The target was a bacterial tRNA-specific adenosine deaminase: MGTDATPLPPPGAGDDARPGPVLSDHKAMGLALEEATAAMGHGDVPVGAVALLAGKVLAARHNEREARGDPTAHAELLALSDASAALGTWRLSDVTLVVTLEPCTMCAGALIASRLGRLVFGATDLKAGACGSLYNLCVDPRLNHEVPVTAGLRAAEASAQLWEFFADRRRAADNQLGYQHPGRRSIRPPRAP

The starting design was an 89-residue minibinder: MVELSEEEKERLVEFLNGVMLRAYEEHMERGEYPSDEDFAEEIARLVRELAERVFPGESPEEVFERVLAYLAEEGDDDLRRALEEYLRR

Predicted structure:
Amino acid sequence: MGTDATPLPPPGAGDDARPGPVLSDHKAMGLALEEATAAMGHGDVPVGAVALLAGKVLAARHNEREARGDPTAHAELLALSDASAALGTWRLSDVTLVVTLEPCTMCAGALIASRLGRLVFGATDLKAGACGSLYNLCVDPRLNHEVPVTAGLRAAEASAQLWEFFADRRRAADNQLGYQHPGRRSIRPPRAP
Amino acid sequence: MVELSEEEKERLVEFLNGVMLRAYEEHMERGEYPSDEDFAEEIARLVRELAERVFPGESPEEVFERVLAYLAEEGDDDLRRALEEYLRR
Repeated sequence: MGTDATPLPPPGAGDDARPGPVLSDHKAMGLALEEATAAMGHGDVPVGAVALLAGKVLAARHNEREARGDPTAHAELLALSDASAALGTWRLSDVTLVVTLEPCTMCAGALIASRLGRLVFGATDLKAGACGSLYNLCVDPRLNHEVPVTAGLRAAEASAQLWEFFADRRRAADNQLGYQHPGRRSIRPPRAP
Repeated sequence: MVELSEEEKERLVEFLNGVMLRAYEEHMERGEYPSDEDFAEEIARLVRELAERVFPGESPEEVFERVLAYLAEEGDDDLRRALEEYLRR
């Protein structure tokens, strides 16, 4: 018989309170940096993001584009989606997002669409960053929401992670051992001494 | 030998982050990770385009010296040599 006469207990409604410490922006960036480290484990660029409500963690995610084969699986979008699910609303006006790298145009648009309360980011991205570098979407008055931005928090640590990841990938490309994608680069350039 | 202040290192890091991310994205479209030579080529191109933004009033050659000094300080000898070789052309 397909009818279940016993309803499932509701999810722990009293347990939906966000246990755990209230984090400063600085400590939340530490958590985001830990998340960024996890991205390196599956070959993704090390970007981490933490969503906070009143300093309590709603979500902690990292870049998963390679892991999921999903071009939109940036740390920011994943964290916003999780935060929205946790709060049961698309409006994130009281949420702070803390991310290790300046958001690109896609993610900056998502911050605006979600009505995000505040953005904190670490390292600047001069070529693709849309929150002060290439564009400044978060404070464009032509858009229907502005996001206050704090830039540069623990930027040196975030930059060091990026540099480490790319140095490791350069070594893998030269050795043709670490990367499983088609079109692997040759180890020996013709001009070797 | 060029000495780098902490402020100069910070500006170089921000610049190099962009170089690395761009080189990575371009090569991942082809399913490849960029090599030292690929990064060196991108560094050279972007220095020529952006030197005044990174270090106002300096020539690209002066900025290349700062990049090379930074790479030496960080111990990235493979990328430093690749950039030196690229610039000898």

The site centered on a helical stretch of the target running from Ala155 to Asp174, with hydrophobic Leu162, Trp163, Phe165 and Phe166 followed by positively charged Arg169 and Arg170. Nearby lay the target's Arg65 and loop residues including Val45, Leu101, Leu126 and Lys127. All structures here were modeled, so every binding effect is a prediction, not a measurement. Each round was compared with the baseline, the best design up to that point.

In round 1, the model said N17A greatly weakened the interface. Asn17, in the binder's first helix, had rested against the target's Leu162. Alanine has less reach, but the variant could not be placed reliably, so the cause remained unclear.

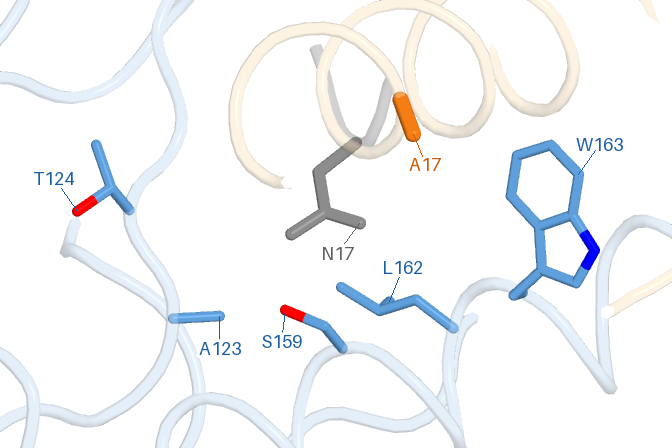
N17A laid onto the earlier pose near target Ser159, Leu162 and Trp163, with the old side chain gray, the new one orange and target residues blue. In every panel, a dashed line is a polar contact in that particular model; the text goes by what most predictions agree on, which may be fewer bonds.

Predicted binding after G18H, in round 2, was sharply reduced. The binder's Gly18 had just grazed the target's Asp125 and Lys127. No dependable pose emerged with histidine, perhaps because its ring needed more room than that loop allowed.

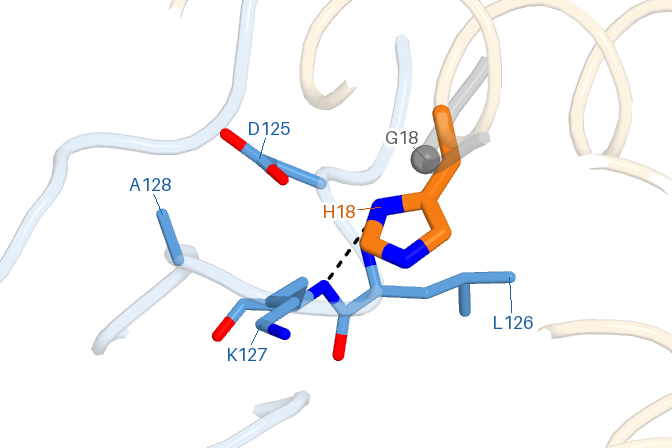
G18H beside target Asp125, Leu126 and Lys127.

Swapped into the baseline in round 3, L16I/G31T severely impaired modeled binding. The binder's Leu16 had leaned on the target's Trp163, while Gly31, in a binder loop, had skimmed target His181. The variant had no convincing placement, and either substitution could have been responsible.

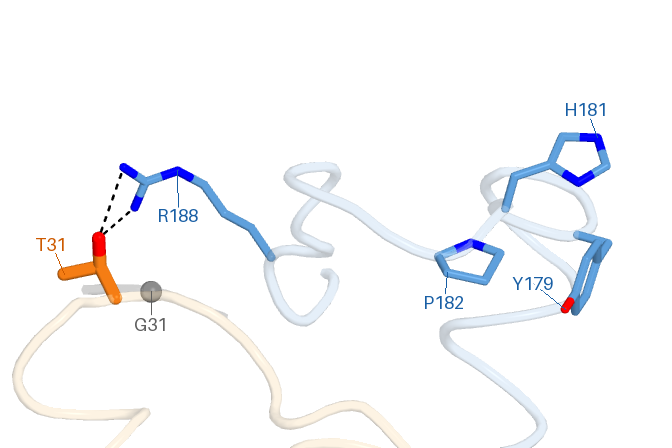
G31T near target Tyr179, His181 and Pro182.

In round 4, the model indicated that Y24K made the interface far weaker. The binder's Tyr24 had hydrogen-bonded to the backbone of target Gly43 and nestled against Val45, Phe165 and Phe166. No reliable pose remained, and a flexible, charged lysine was probably a poor replacement for a ring on that hydrophobic surface.

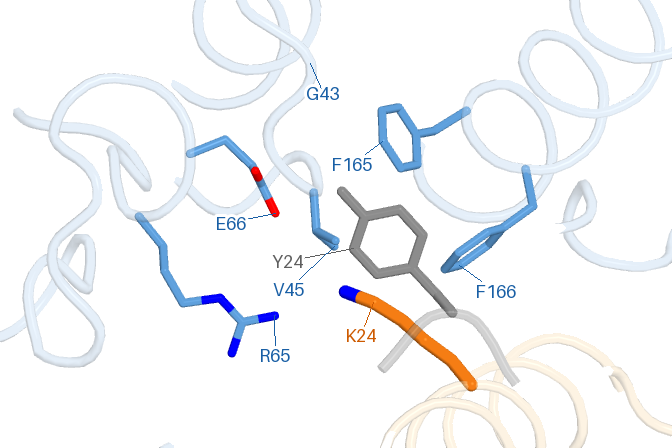
Y24K among target Gly43, Val45, Phe165 and Phe166.

Expected binding after round 5's R30S/Y33E was about the same, so the baseline stayed. Binder position 30 made no lasting contact with either side chain. In the binder's loop, Tyr33 had hydrogen-bonded to target Arg169 and lain against it and Ala173. Glu33 formed a salt bridge with Arg169 instead, apparently an even trade.

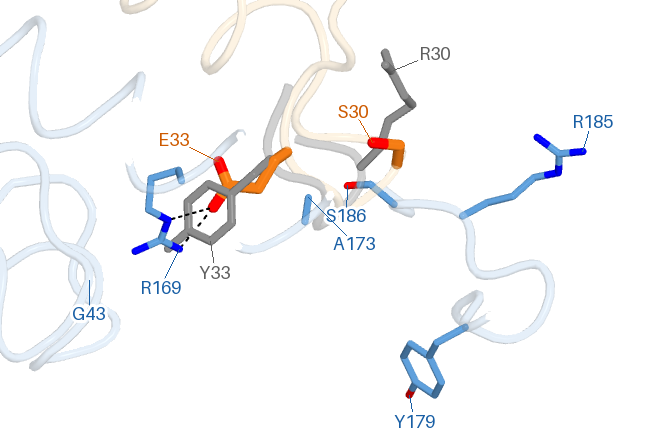
R30S/Y33E near target Gly43, Arg169 and Ala173.

Introduced in round 6, E14R/L21E badly impaired predicted binding and left no trustworthy pose. The binder's Glu14 had touched target Thr124, and its Leu21 had sat against target Val45 and Phe166. Burying a charge there would plausibly be costly, though the charge reversal at position 14 may also have mattered.

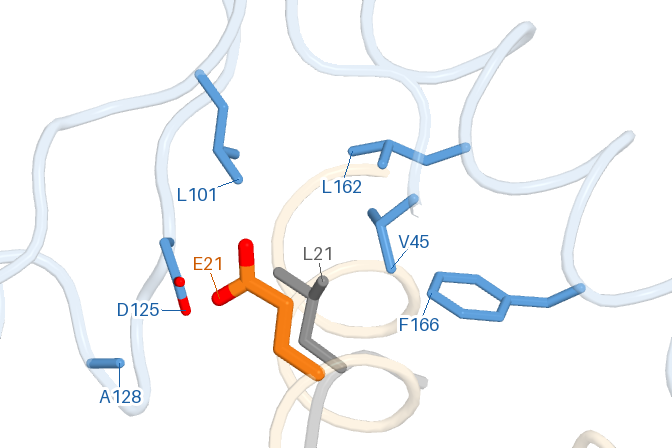
L21E laid onto the earlier pose near target Val45, Leu101 and Phe166.

In round 7, the model said N17A/F39Y greatly strengthened the interface, and this became the baseline. The binder shifted, with Ala17 meeting target Ser159 and Trp163 where Asn17 had met Leu162. The binder's Glu10 and Glu14 gained contacts with target Ala156 and Ser159, respectively. In the binder's second helix, Tyr39 lay against target Arg170, just as Phe39 had. Since N17A alone had fared so poorly, tyrosine mattered when alanine was present, although its contacts did not explain why.

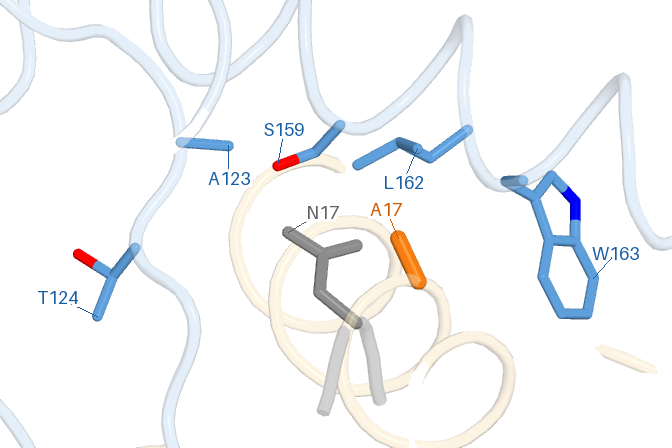
N17A near target Ser159, Leu162 and Trp163.

Predicted binding after V13L, in round 8, improved, and the substitution was carried forward. Both valine and leucine at this first-helix position touched the target's Ser159, Ala160 and Trp163. The longer leucine may have filled that space more snugly, and it generally suits helices better.

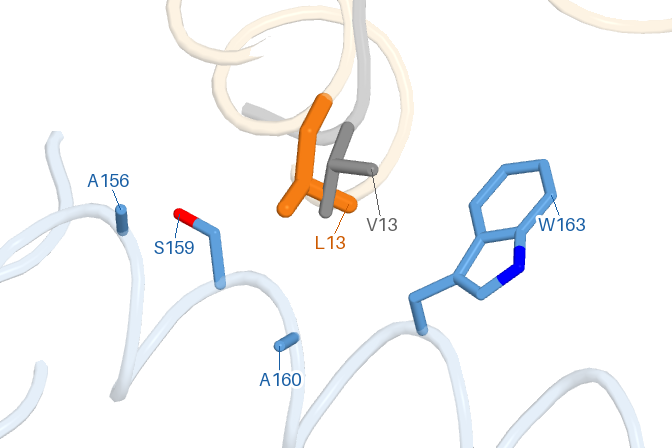
V13L beside target Ser159, Ala160 and Trp163.

Placed in the new baseline in round 9, M20E/Y39E severely impaired computed binding. The binder's Glu20 kept methionine's contacts with target Trp163 and Phe166 and added a salt bridge to Arg170, which binder Glu39 also still touched. That bridge probably could not repay the cost of putting a charge against aromatic rings, losing the tyrosine ring, or both.

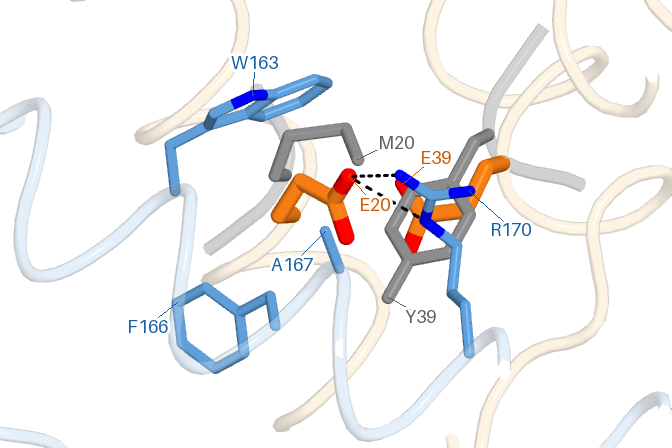
M20E/Y39E near target Trp163, Phe166 and Arg170.

In round 10, the model said M20L weakened the interface. The binder's Leu20 still reached target Trp163 and Phe166, but its neighbor Leu21 lost touch with target Leu101. Hydrophobicity alone seemed insufficient, and the unbranched, flexible methionine may have fitted the rings better.

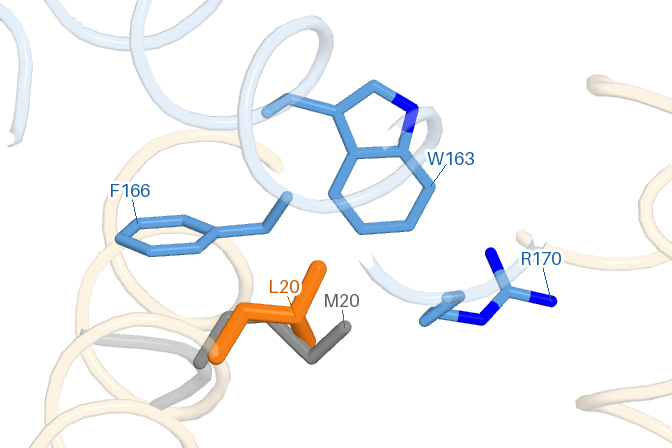
M20L beside target Trp163, Phe166 and Arg170.

Modeled binding after round 11's Y33E/D78N improved, and both substitutions joined the baseline. At binder position 33, a salt bridge to target Arg169 replaced tyrosine's hydrogen bond to it and its contacts with Arg169 and Ile187. In the binder's fourth helix, Asp78 had sat near the target's similarly negative Asp174, whereas Asn78 hydrogen-bonded to it. Round 5's neutral result hinted that relieving this repulsion mattered more, but D78N was never tested alone.

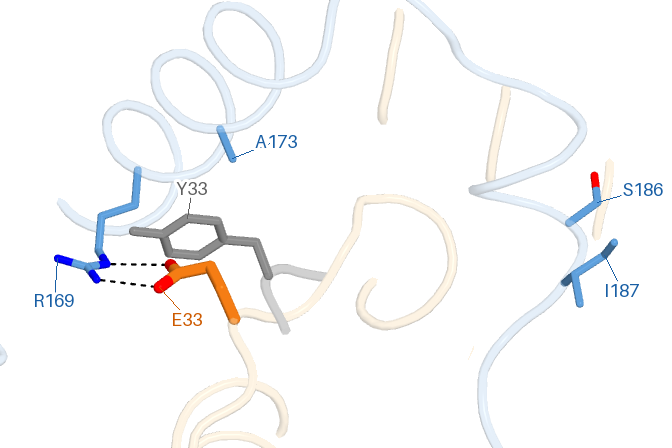
Y33E near target Arg169, Ala173 and Ile187.

Swapped in for round 12, M20Q/R30D impaired predicted binding. The binder's Gln20 stayed against target Trp163 and Phe166 and gained a hydrogen bond to Arg170, while binder position 30 still had no stable partner. A polar amide on the aromatic patch was the likelier cause, though the two substitutions were not separated.

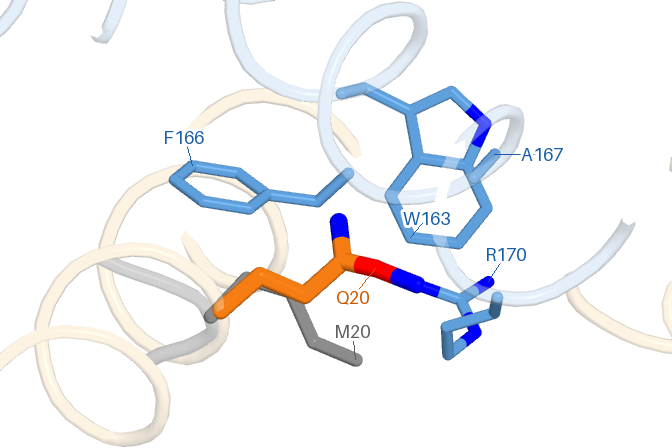
M20Q near target Trp163, Phe166 and Arg170.

In round 13, the model indicated that A17N/N78G weakened the interface. The binder's Asn17 hydrogen-bonded to the target backbone at Ser159 and Trp163, but the pose moved and the first helix lost contacts at Glu10, Leu13 and Glu14. Binder Gly78 also gave up the hydrogen bond to target Asp174. Either loss could have outweighed the new bonds.

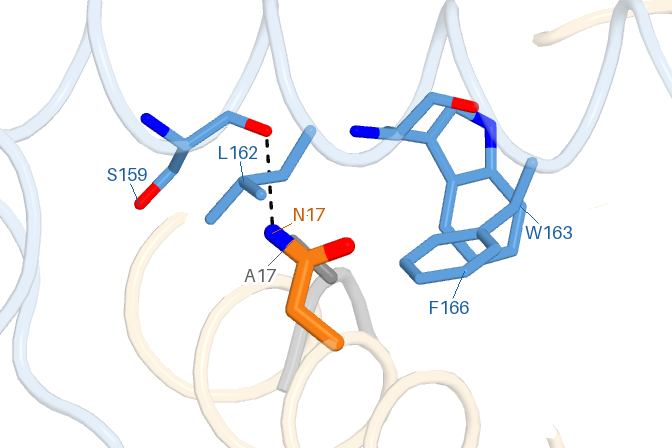
A17N beside target Ser159, Leu162 and Trp163.

Expected binding after A17L/E25D, in round 14, fell steeply. The binder's Leu17 reached beyond target Ser159 to Leu162 and Trp163, yet the same first-helix contacts vanished as in round 13. Binder Asp25 retained glutamate's salt bridge with target Arg65. Bulk at position 17 may have disturbed the helix's fit, although the shorter acid could have contributed.

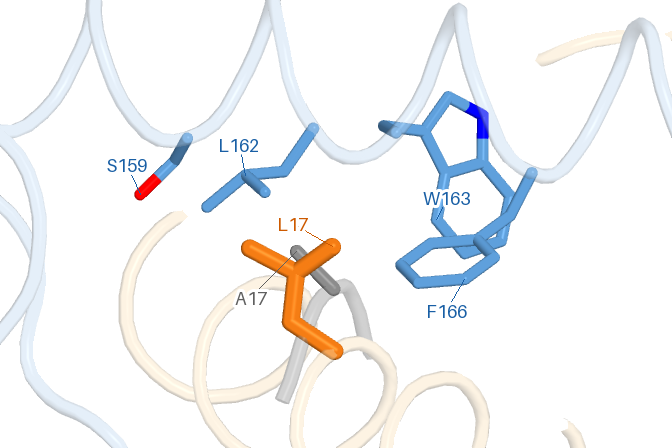
A17L among target Ser159, Leu162, Trp163 and Phe166.

Added to the baseline in round 15, R53P/V54N did not appreciably alter predicted binding and was not kept. Both second-helix residues had only brushed the target's Leu126. Binder Asn54 still did, while Pro53 made no persistent contact. Their peripheral location may explain the tolerance, even though proline usually disrupts helices.

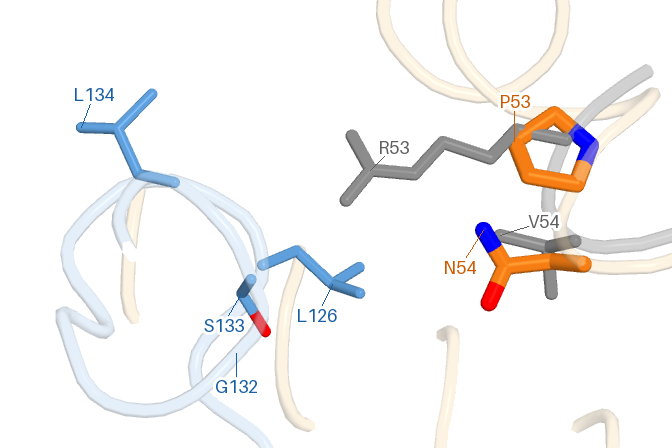
R53P/V54N near target Leu126, Ser133 and Leu134.

In round 16, the model said L21I/E37Y weakened the interface. The pose shifted, and the binder's Ile21 kept target Leu101 and Phe166 but exchanged Val45 for Leu162. Binder position 37 had no consistent contact before or after. That suggested, without proving, that isoleucine's branching near the backbone fitted less well.

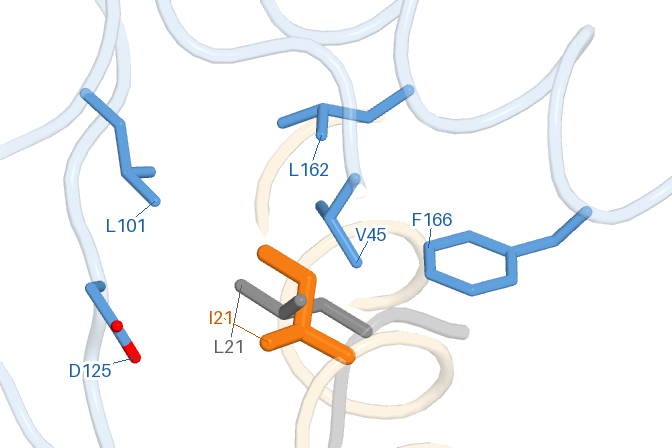
L21I among target Val45, Leu101, Leu162 and Phe166.

Computed binding after round 17's L16Y/M28R was greatly reduced, with no credible placement on the target. The binder's Leu16 had pressed against target Trp163, while its Met28 had scarcely reached target Glu66. Tyrosine may have crowded the tryptophan, but an effect of the arginine could not be excluded.

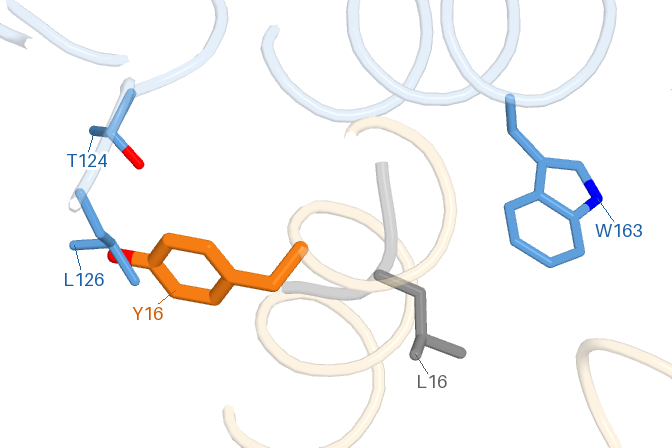
L16Y laid onto the earlier pose near target Thr124, Leu126 and Trp163.

Swapped into the baseline in round 18, F15I/L71M impaired modeled binding. The binder's Phe15 had rested on target Leu126, which Ile15 only grazed. In the binder's third helix, Met71 lost leucine's contact with target Trp163. Both substitutions thinned the hydrophobic contact, so either might explain the decline.

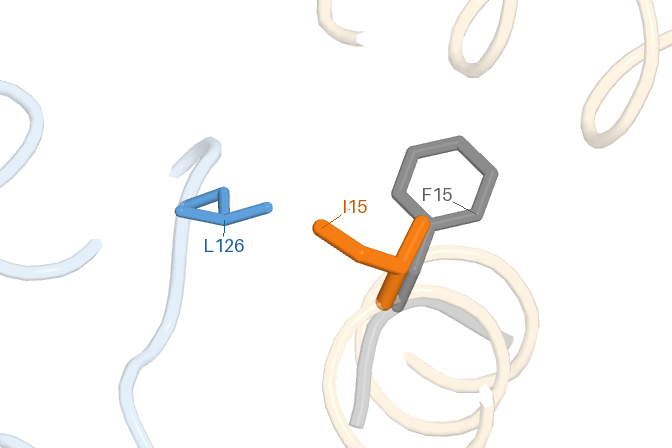
F15I beside target Leu126.

The best design overall came from round 11 and carried V13L/N17A/Y33E/F39Y/D78N. It had a confidently modeled interface and was predicted to bind far better than the start.

Its sequence was: MVELSEEEKERLLEFLAGVMLRAYEEHMERGEEPSDEDYAEEIARLVRELAERVFPGESPEEVFERVLAYLAEEGDDNLRRALEEYLRR

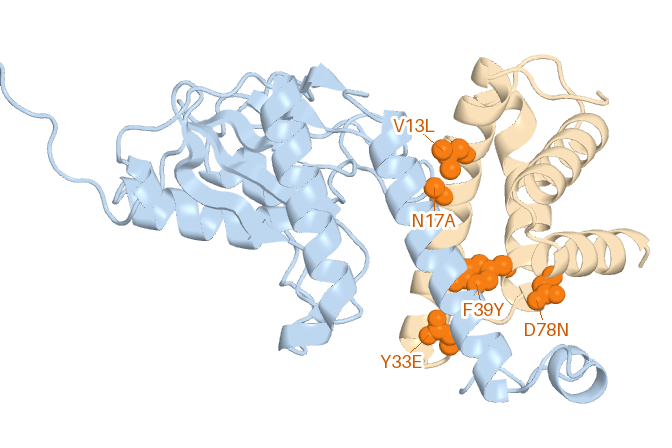
The final complex, with the target pale blue, the binder pale orange and side chains that differ from the start as orange spheres.

For this target, the predictions favored a binder helix with a closely fitted hydrophobic face. The binder's Leu13, Leu16 and Met20 met target Trp163, while its Met20, Leu21 and Tyr24 covered target Phe166, with the latter two also reaching Val45. Methionine outperformed leucine at position 20, and tyrosine far outperformed lysine at 24. Small side chains were preferred at 17 and 18, although Ala17 was favored only alongside Tyr39. On the flanks, the binder's Phe15 met target Leu126, and its Leu71 added to the cover on Trp163.

Around that core, the predictions favored complementary polar partners. Binder Glu25 paired with target Arg65, binder Glu33 with target Arg169, and binder Asp36 and Asp76 with target Arg170, against which Tyr39 also lay. A neutral Asn78 faced the target's Asp174.

The modeled results argued against charged or polar replacements at binder positions 20, 21 and 24, extra bulk at 17 and 18, and reshaping the leucines at 16 and 21, though several of these lessons rested on paired substitutions. A new hydrogen bond or salt bridge was no guarantee of better predicted binding when the hydrophobic face changed with it.